Client: Which surface of the target, a bacterial FeoA domain protein, does this antibody Fv cover?

The target sequence: MSLTDVQGGKRVRFVAVDGGRVLQGRLAALGLVPGAEIQVVQNEGRGPVILSVGSSRMALGRGMADKILVI

The starting Fv: VH: QVQLVQSGGEVKKPGASVKVSCKASGYTFTIDAYSWVRQAPGQGLEWMGWINPKRGTYNYEQKFQGRVTMTTDTSTGTAYMELRSLTSDDTAVYYCARAYPAEVLSGFVLIMDVWGQGTTVTVSS VL: DIQLTQSPDSLAVSLGERATINCKSSQSLYHPDLEIDLLAWYQQKPGQPPKLLIYWASTRASGVPDRFSGSGSGTDFTLTISSLQAEDVAVYYCQQSHLEPWTFGGGTKVDIK

In silico complex, binder last:
Amino acid sequence: MSLTDVQGGKRVRFVAVDGGRVLQGRLAALGLVPGAEIQVVQNEGRGPVILSVGSSRMALGRGMADKILVI
Amino acid sequence: QVQLVQSGGEVKKPGASVKVSCKASGYTFTIDAYSWVRQAPGQGLEWMGWINPKRGTYNYEQKFQGRVTMTTDTSTGTAYMELRSLTSDDTAVYYCARAYPAEVLSGFVLIMDVWGQGTTVTVSS
Amino acid sequence: DIQLTQSPDSLAVSLGERATINCKSSQSLYHPDLEIDLLAWYQQKPGQPPKLLIYWASTRASGVPDRFSGSGSGTDFTLTISSLQAEDVAVYYCQQSHLEPWTFGGGTKVDIK
């Protein structure tokens, strides 16, 4: 499913991003690697999706969040 | 629980300096930036600057350039703001705030989500 | 520098009614990565520090009641309190973090009618 489909409070795992190697590398630097556990802190259906990955807060615009596949 | 506890109020003469402390607890100090904001009696809020110990960077509002120094002590988890050459116009409550970074693809953005209780600085002859 | 203009300077609202506060920015606060605007709203009661209510124009901070909502984009922003409670009597400030120096609006005092 797309990350934008995940309700706030849910835990999911990063599968992949619909993007090139540069984008994949940038996300990996933020801790988004295949199998990484993501807690969706906030997703109100509009505005950025707020995540917790490890000890870091991360924010993704909805356009980017739509490109991220999770299970 | 994240808390910022500031040093006590101070009375200063014009021309003196003041150094306000801001002790963080309940999290790892170095992962955040720290912002300083002041409020003169009956007035609104005025941003003074921020310091980011993780990135080793800082920026001050131009009117305070040359008079303000912001530092941190990572061993005690404390942020400091020193304001020099005080005048009566510097009479205010001084707040520290955690400028918590949210990582984004192009770097990070800062959110002032936790505030200290404030430190009253009174400058009078 | 980015100037923020709040309106009104003060308002009085009956308990349970809607309060609306506006903030206008002298230039766009848009952040391209987040696809939102870097505007925050704070509540301040006498003798207390500011409390973050809303950041990124519409994202509610942790622990903030659902009656508080932020909206708007670009240069025009609104804080709405959908059903005013007695504890909501305060001064409200908007703040931008798009361009340093970070600046605040002049504040809006909200009272009970």

Consultant: It covers the strand from Ser56 to Leu60, the neighbouring Pro48 and Ile50, and a helical patch around Leu27 and Met64. Target residues have no prefix, H: and L: mark the heavy and light chains, and numbering is sequential along each chain. All structures and binding outcomes here are computed, not measured. Each step is compared with the parent, the best design so far.

Client: Is H:Y100F a favourable change for binding?

Consultant: It is predicted to be neutral, so the parent stays. H:Tyr100, in CDR-H3, rests against Arg57. Phenylalanine keeps that contact and also reaches Ile50, which suggests the hydroxyl is dispensable in this parent.

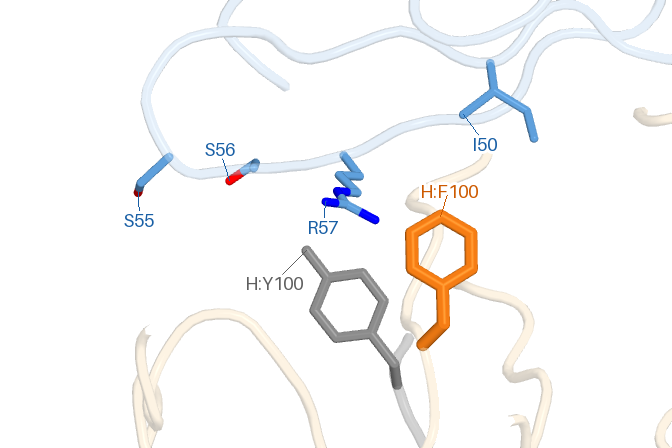
H:Y100F beside Ile50 and Arg57, with the old side chain gray, the new one orange and the target blue. Throughout, dashed lines are the polar contacts of just the one model drawn; the text follows the consensus of the predictions, so the two can differ.

Client: Which way does affinity move with H:A102G plus L:Y55G?

Consultant: Downward, in the prediction. H:Ala102 in CDR-H3 grazes Arg57 and Ala59, while the framework residue L:Tyr55 grazes Gln42 and Ile50. The variant has no reliable pose. Glycines remove side chains and add flexibility, but either change could be responsible.

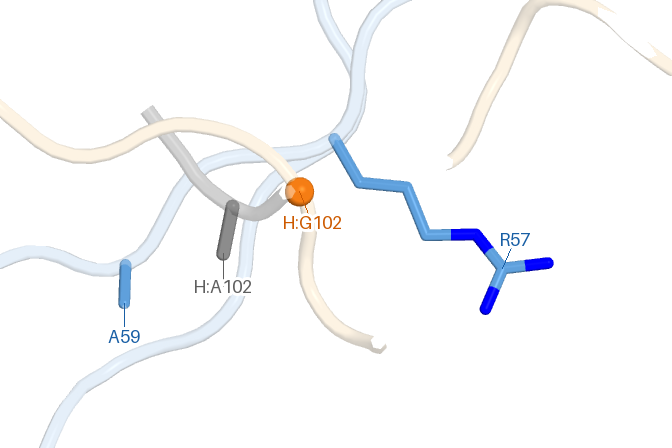
H:A102G near Arg57 and Ala59.

Client: Does L:W56V weaken or strengthen the grip?

Consultant: It greatly weakens the predicted grip. L:Trp56 in CDR-L2 lies against Pro48 and Ile50, and with valine the binder cannot be placed confidently. A small branched side chain probably cannot cover that nonpolar patch as the broad indole ring does.

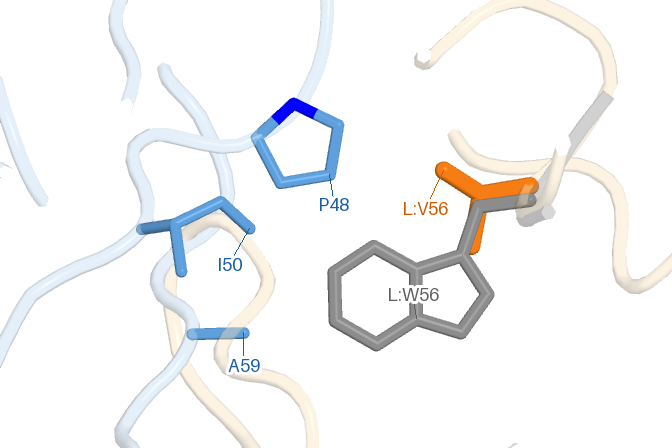
L:W56V laid onto the parent's pose, by Pro48, Ile50 and Ala59.

Client: Would L:S58H tighten or loosen the hold?

Consultant: Neither, by the prediction, and it is not kept. L:Ser58 in CDR-L2 only brushes Arg46, whereas histidine settles against it. Extra contact with a flexible arginine at the rim seems to be worth little.

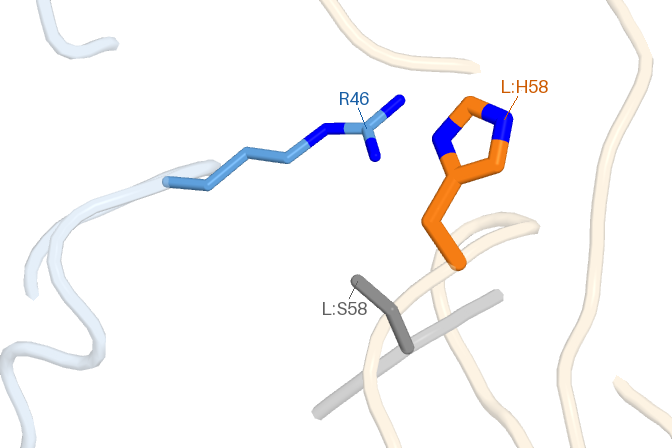
L:S58H next to Arg46.

Client: Should H:N52D with H:L110F be avoided?

Consultant: Not necessarily; the pair is predicted to be neutral, and the parent stands. Neither position, in CDR-H2 and CDR-H3 respectively, touches the target steadily before or after. Elsewhere, the H:Pro101 backbone gains a hydrogen bond to Arg57 and L:Leu34 reaches Leu60, without evident benefit.

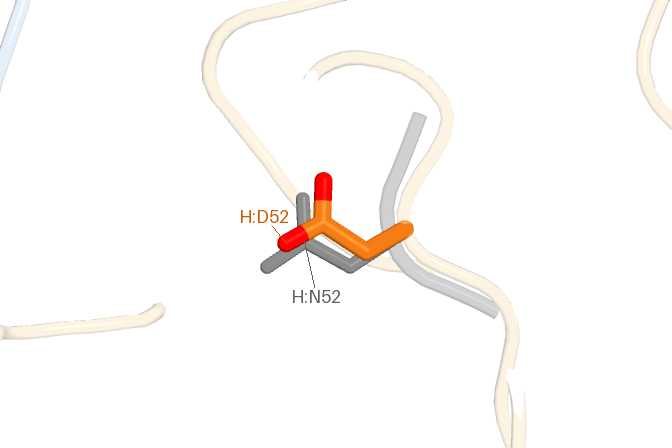
H:N52D, with the old binder laid onto the new pose and no target residue close enough to show.

Client: Would the H:E103W variant outcompete the parent?

Consultant: No, it is expected to lose. H:Glu103 in CDR-H3 pairs its backbone with those of Arg57 and Ala59, like an added strand, and leans on Met58. With tryptophan no dependable pose emerges, perhaps because the rigid, bulky ring does not fit beside that pairing.

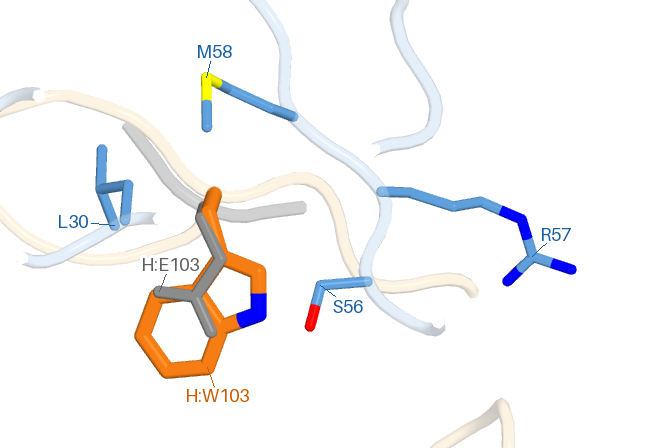
H:E103W among Leu30, Ser56, Arg57 and Met58.

Client: Is L:L34H together with L:Y55P favourable?

Consultant: No, the prediction is unfavourable. L:Leu34 in CDR-L1 sits against Pro48 and Ala59, L:Tyr55 lightly meets Gln42 and Ile50, and the variant's placement is uncertain. Histidine may suit a nonpolar spot poorly, and proline may distort the framework, but this step cannot separate them.

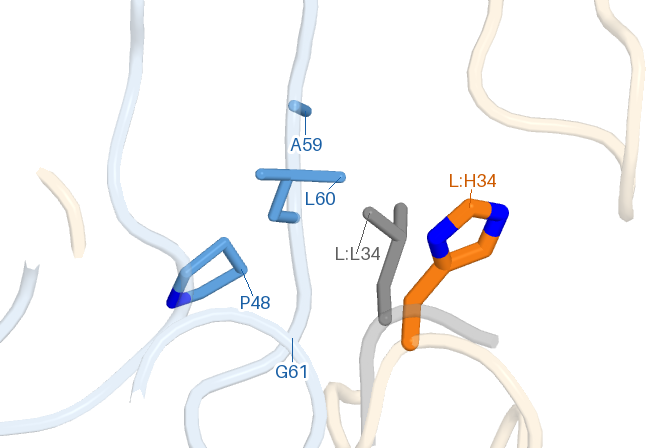
L:L34H laid onto the parent's pose, near Pro48, Ala59, Leu60 and Gly61.

Client: Where does affinity go with H:P101K?

Consultant: Sharply upward in the prediction, and this becomes the parent. H:Pro101 in CDR-H3 hardly meets Arg57, while lysine hydrogen-bonds to it through the backbone. H:Tyr100 also gains a hydrogen bond to Arg57, and L:Leu34 reaches Leu60. Releasing proline's constraint may let the loop settle better. Similar contacts arose in the neutral H:N52D and H:L110F step, though, so they do not fully explain the gain.

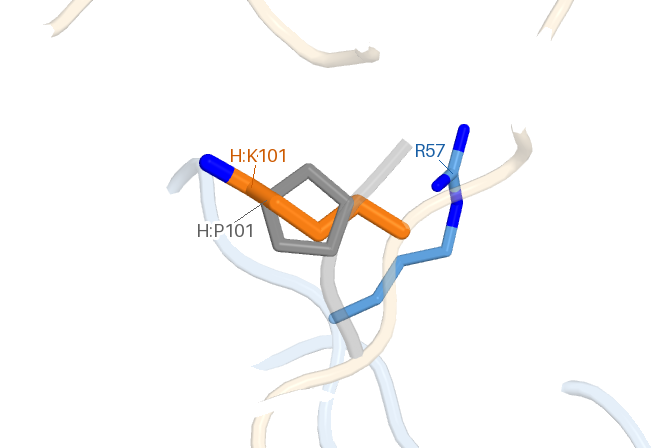
H:P101K beside Arg57.

Client: Do L:L34F and L:S58L together weaken or strengthen the grip?

Consultant: They are predicted to weaken it greatly. L:Phe34 gives up leucine's packing with Pro48, Ala59 and Leu60 and makes a backbone hydrogen bond with Gly61, which L:Asp33 loses. L:Leu58 keeps serine's backbone bond to Arg46 and adds packing there. L:Tyr55 gains contact with Ile50, and the L:Gly70 backbone with Arg46. CDR-L1 appears to shift, and the additions evidently do not compensate.

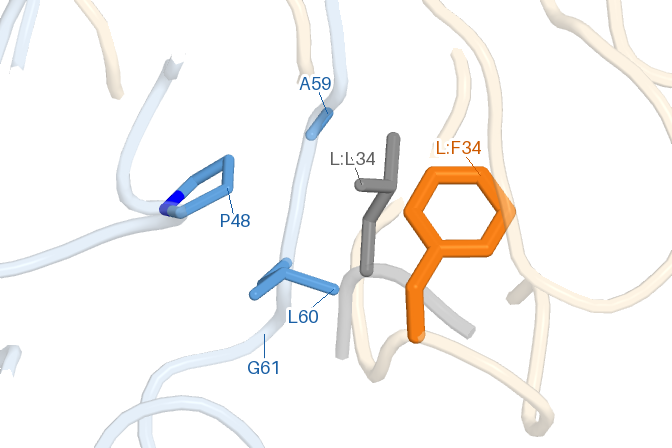
L:L34F by Pro48, Ala59, Leu60 and Gly61.

Client: Would H:R98E tighten or loosen the hold?

Consultant: Loosen it considerably, by the prediction. H:Arg98, at the base of CDR-H3, lies near the like-charged Arg57, so reversing its charge looks attractive. Yet glutamate finds no steady partner. H:Tyr100 loses its hydrogen bond to Arg57, L:Tyr55 its bond to Gln42, and L:Leu34 its contact with Leu60. The arginine may support the loop's shape.

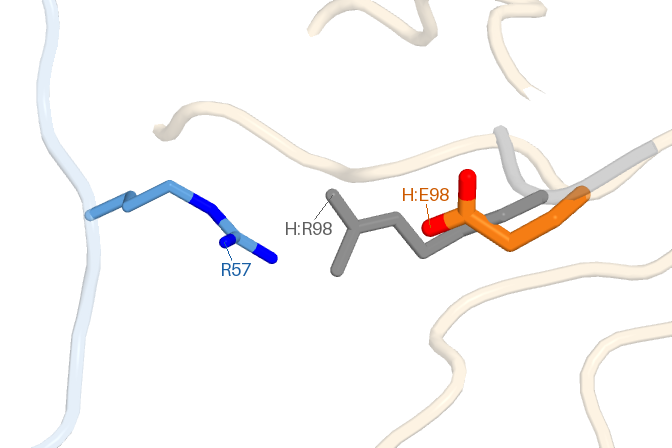
H:R98E near Arg57.

Client: Should H:E103P be avoided?

Consultant: Yes, predicted binding drops steeply. Glutamate rests on Arg57 and pairs its backbone with Arg57 and Ala59, whereas the proline variant has no trustworthy pose. Proline lacks an amide hydrogen and restricts the backbone, which probably breaks the pairing.

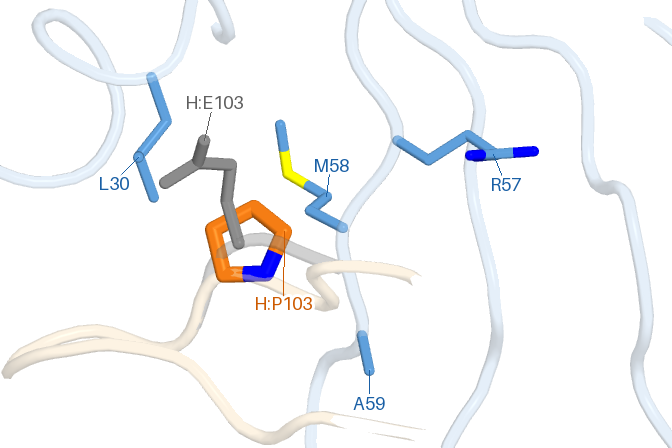
H:E103P by Leu30, Arg57, Met58 and Ala59.

Client: Would a variant with H:I31N and H:Y100D outcompete the parent?

Consultant: No, it is predicted to lose. In CDR-H1, asparagine drops isoleucine's faint contact with Ser55 and Arg57. H:Asp100 replaces tyrosine's packing and hydrogen bond with a salt bridge to Arg57, but H:Asp32 loses its own bridge and H:Lys101 its backbone bond. H:Leu105 gains Leu23 and L:Glu35 gains Gly61. The new bridge seems merely to displace an existing one, though neither change is isolated.

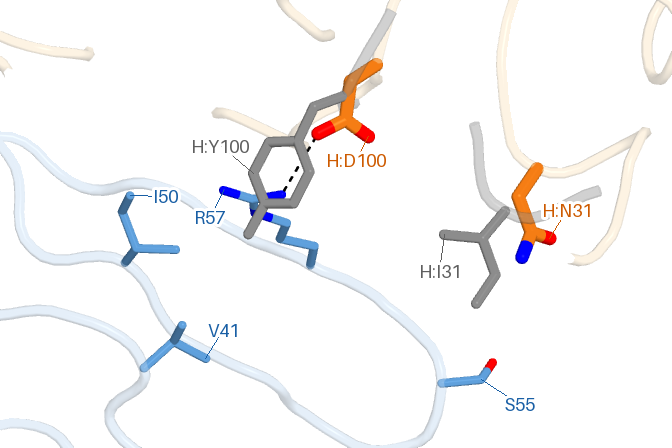
H:Y100D and H:I31N around Ile50, Ser55 and Arg57.

Client: Is L:L34F favourable on its own?

Consultant: No, it is predicted to be strongly unfavourable. Leucine fits against Pro48, Ala59 and Leu60, and phenylalanine leaves the pose unresolved. This change alone could account for the earlier loss alongside L:S58L. Together with the histidine step, it hints that rings fit poorly here.

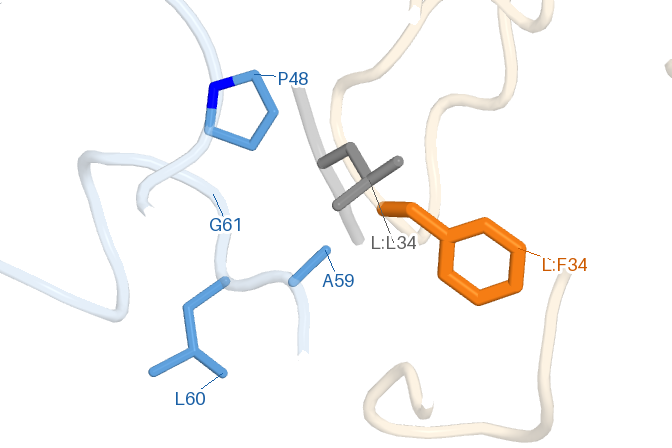
L:L34F alone, near Pro48, Ala59, Leu60 and Gly61.

Client: Which way does affinity move with L:I36V?

Consultant: Predicted affinity stays about level, so the parent is retained. At this CDR-L1 position valine touches Pro48 just as isoleucine does, suggesting the extra carbon matters little. L:Leu34 slips off Leu60 at no apparent cost.

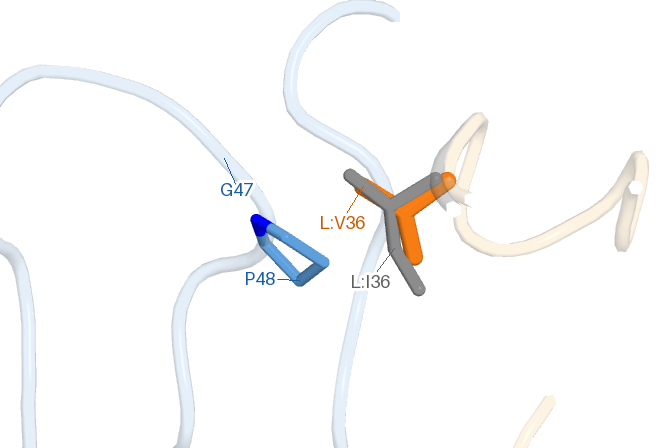
L:I36V next to Gly47 and Pro48.

Client: Does H:E103K weaken or strengthen the grip?

Consultant: It strengthens the predicted grip and is carried forward. Lysine keeps the backbone pairing with Arg57 and Ala59. In place of glutamate's packing on Arg57, it lies along Leu30, Ser56 and Met58 and hydrogen-bonds to Ser56. A long, flexible chain with a polar tip plausibly fits where tryptophan is too bulky and proline disrupts the backbone.

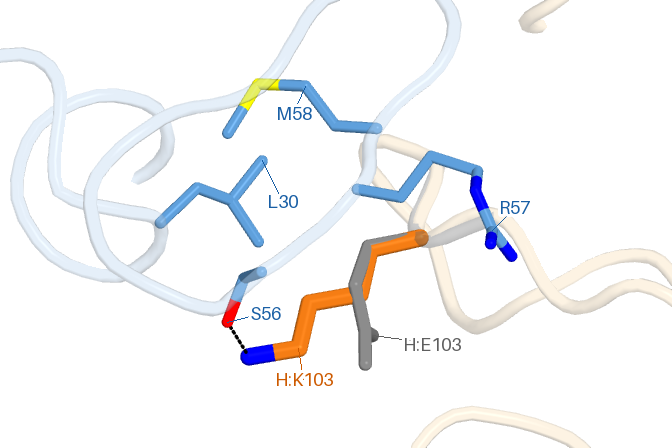
H:E103K among Leu30, Ser56, Arg57 and Met58.

Client: Would H:I31M tighten or loosen the hold?

Consultant: Neither, as modelled, and it is left out. Isoleucine skims Ser55 and Arg57, while methionine makes fuller contact with Arg57. That arginine already has several partners, so more packing may add little.

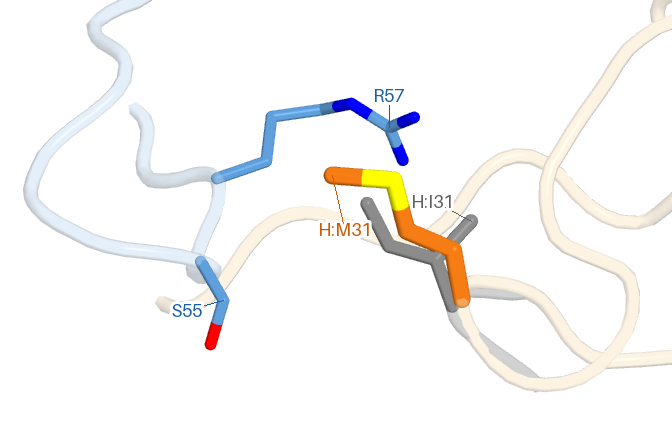
H:I31M near Ser55 and Arg57.

Client: Should H:A102L with H:V104T be avoided?

Consultant: No, the pair boosts predicted binding and gives a new parent. In this parent H:Ala102 contacts Arg57 and Met58, and leucine extends that to Ile50 and Ala59. Next along CDR-H3, threonine grazes Leu30 and Ala59 just as valine does. H:Arg98 also no longer sits close to Arg57. Fuller nonpolar packing is a plausible explanation, but neither change is tested alone.

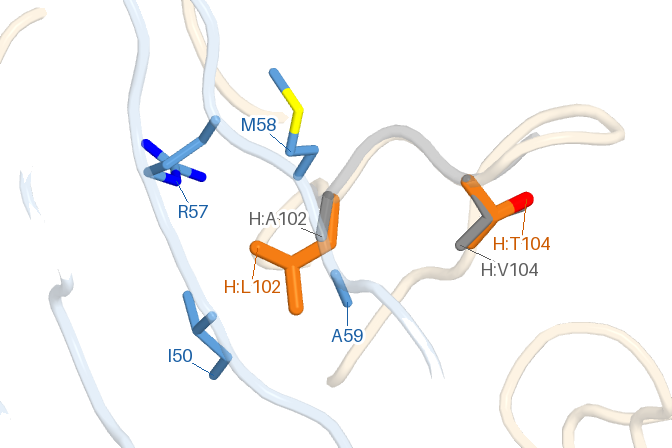
H:A102L and H:V104T by Ile50, Arg57, Met58 and Ala59.

Client: Would a variant with H:D32L and H:Y100L outcompete the parent?

Consultant: No, it is expected to lose. H:Asp32 in CDR-H1 forms a salt bridge with Arg57, and H:Tyr100 both hydrogen-bonds to it and lies against it. Neither leucine holds a steady contact, and the H:Lys101 backbone bond goes too. Arg57 seems to need its acidic and aromatic neighbours, though their shares cannot be separated.

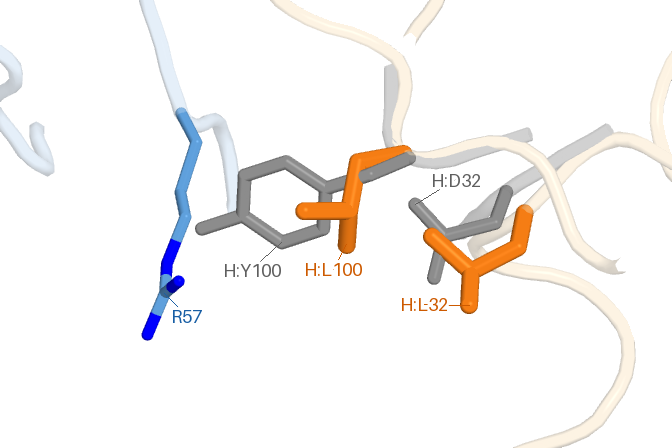
H:Y100L and H:D32L around Arg57.

Client: Which design comes out best overall?

Consultant: The one carrying H:P101K, H:A102L, H:E103K and H:V104T, all in CDR-H3. Its modelled interface is confident, and it is predicted to bind far better than the starting Fv.

Its sequence: VH: QVQLVQSGGEVKKPGASVKVSCKASGYTFTIDAYSWVRQAPGQGLEWMGWINPKRGTYNYEQKFQGRVTMTTDTSTGTAYMELRSLTSDDTAVYYCARAYKLKTLSGFVLIMDVWGQGTTVTVSS VL: DIQLTQSPDSLAVSLGERATINCKSSQSLYHPDLEIDLLAWYQQKPGQPPKLLIYWASTRASGVPDRFSGSGSGTDFTLTISSLQAEDVAVYYCQQSHLEPWTFGGGTKVDIK

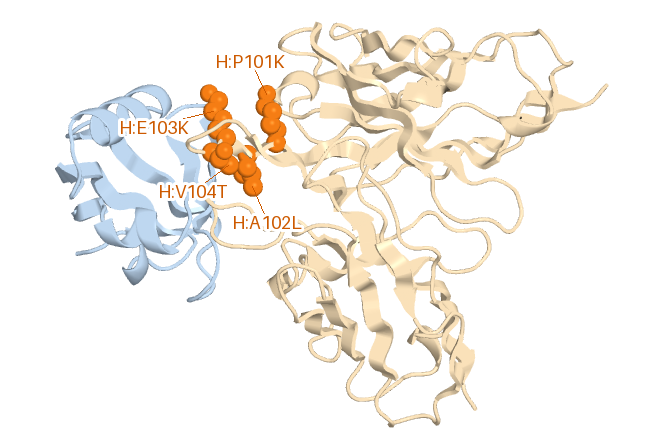
The whole final complex, with the target pale blue, the binder pale orange and the changed side chains as orange spheres.

Client: What does this target want from a binder?

Consultant: The predictions favour a CDR-H3 that pairs its backbone with Arg57 and Ala59. That goes with lysine in place of proline at H:101, and a slender lysine at H:103 reaching Leu30, Ser56 and Met58. Leucine at H:102, favoured together with threonine at H:104, covers Ile50 and the strand. Arg57 appears best served by an acid at H:32 and an aromatic ring at H:100. H:Leu105 covers Arg26, Leu27 and Met64, although no step tests it.

On the light chain, the predictions favour leucine at L:34 and tryptophan at L:56 around Pro48, with isoleucine or valine at L:36. L:Asp33, L:Glu35 and L:Tyr55 add hydrogen bonds to Gly61, Gly63 and Gln42, respectively.

They argue against proline or tryptophan at H:103, phenylalanine at L:34, valine at L:56 and glutamate at H:98. Extra packing from H:31 or L:58 brings no predicted gain, and a new salt bridge is suspect when it costs the contacts already around Arg57.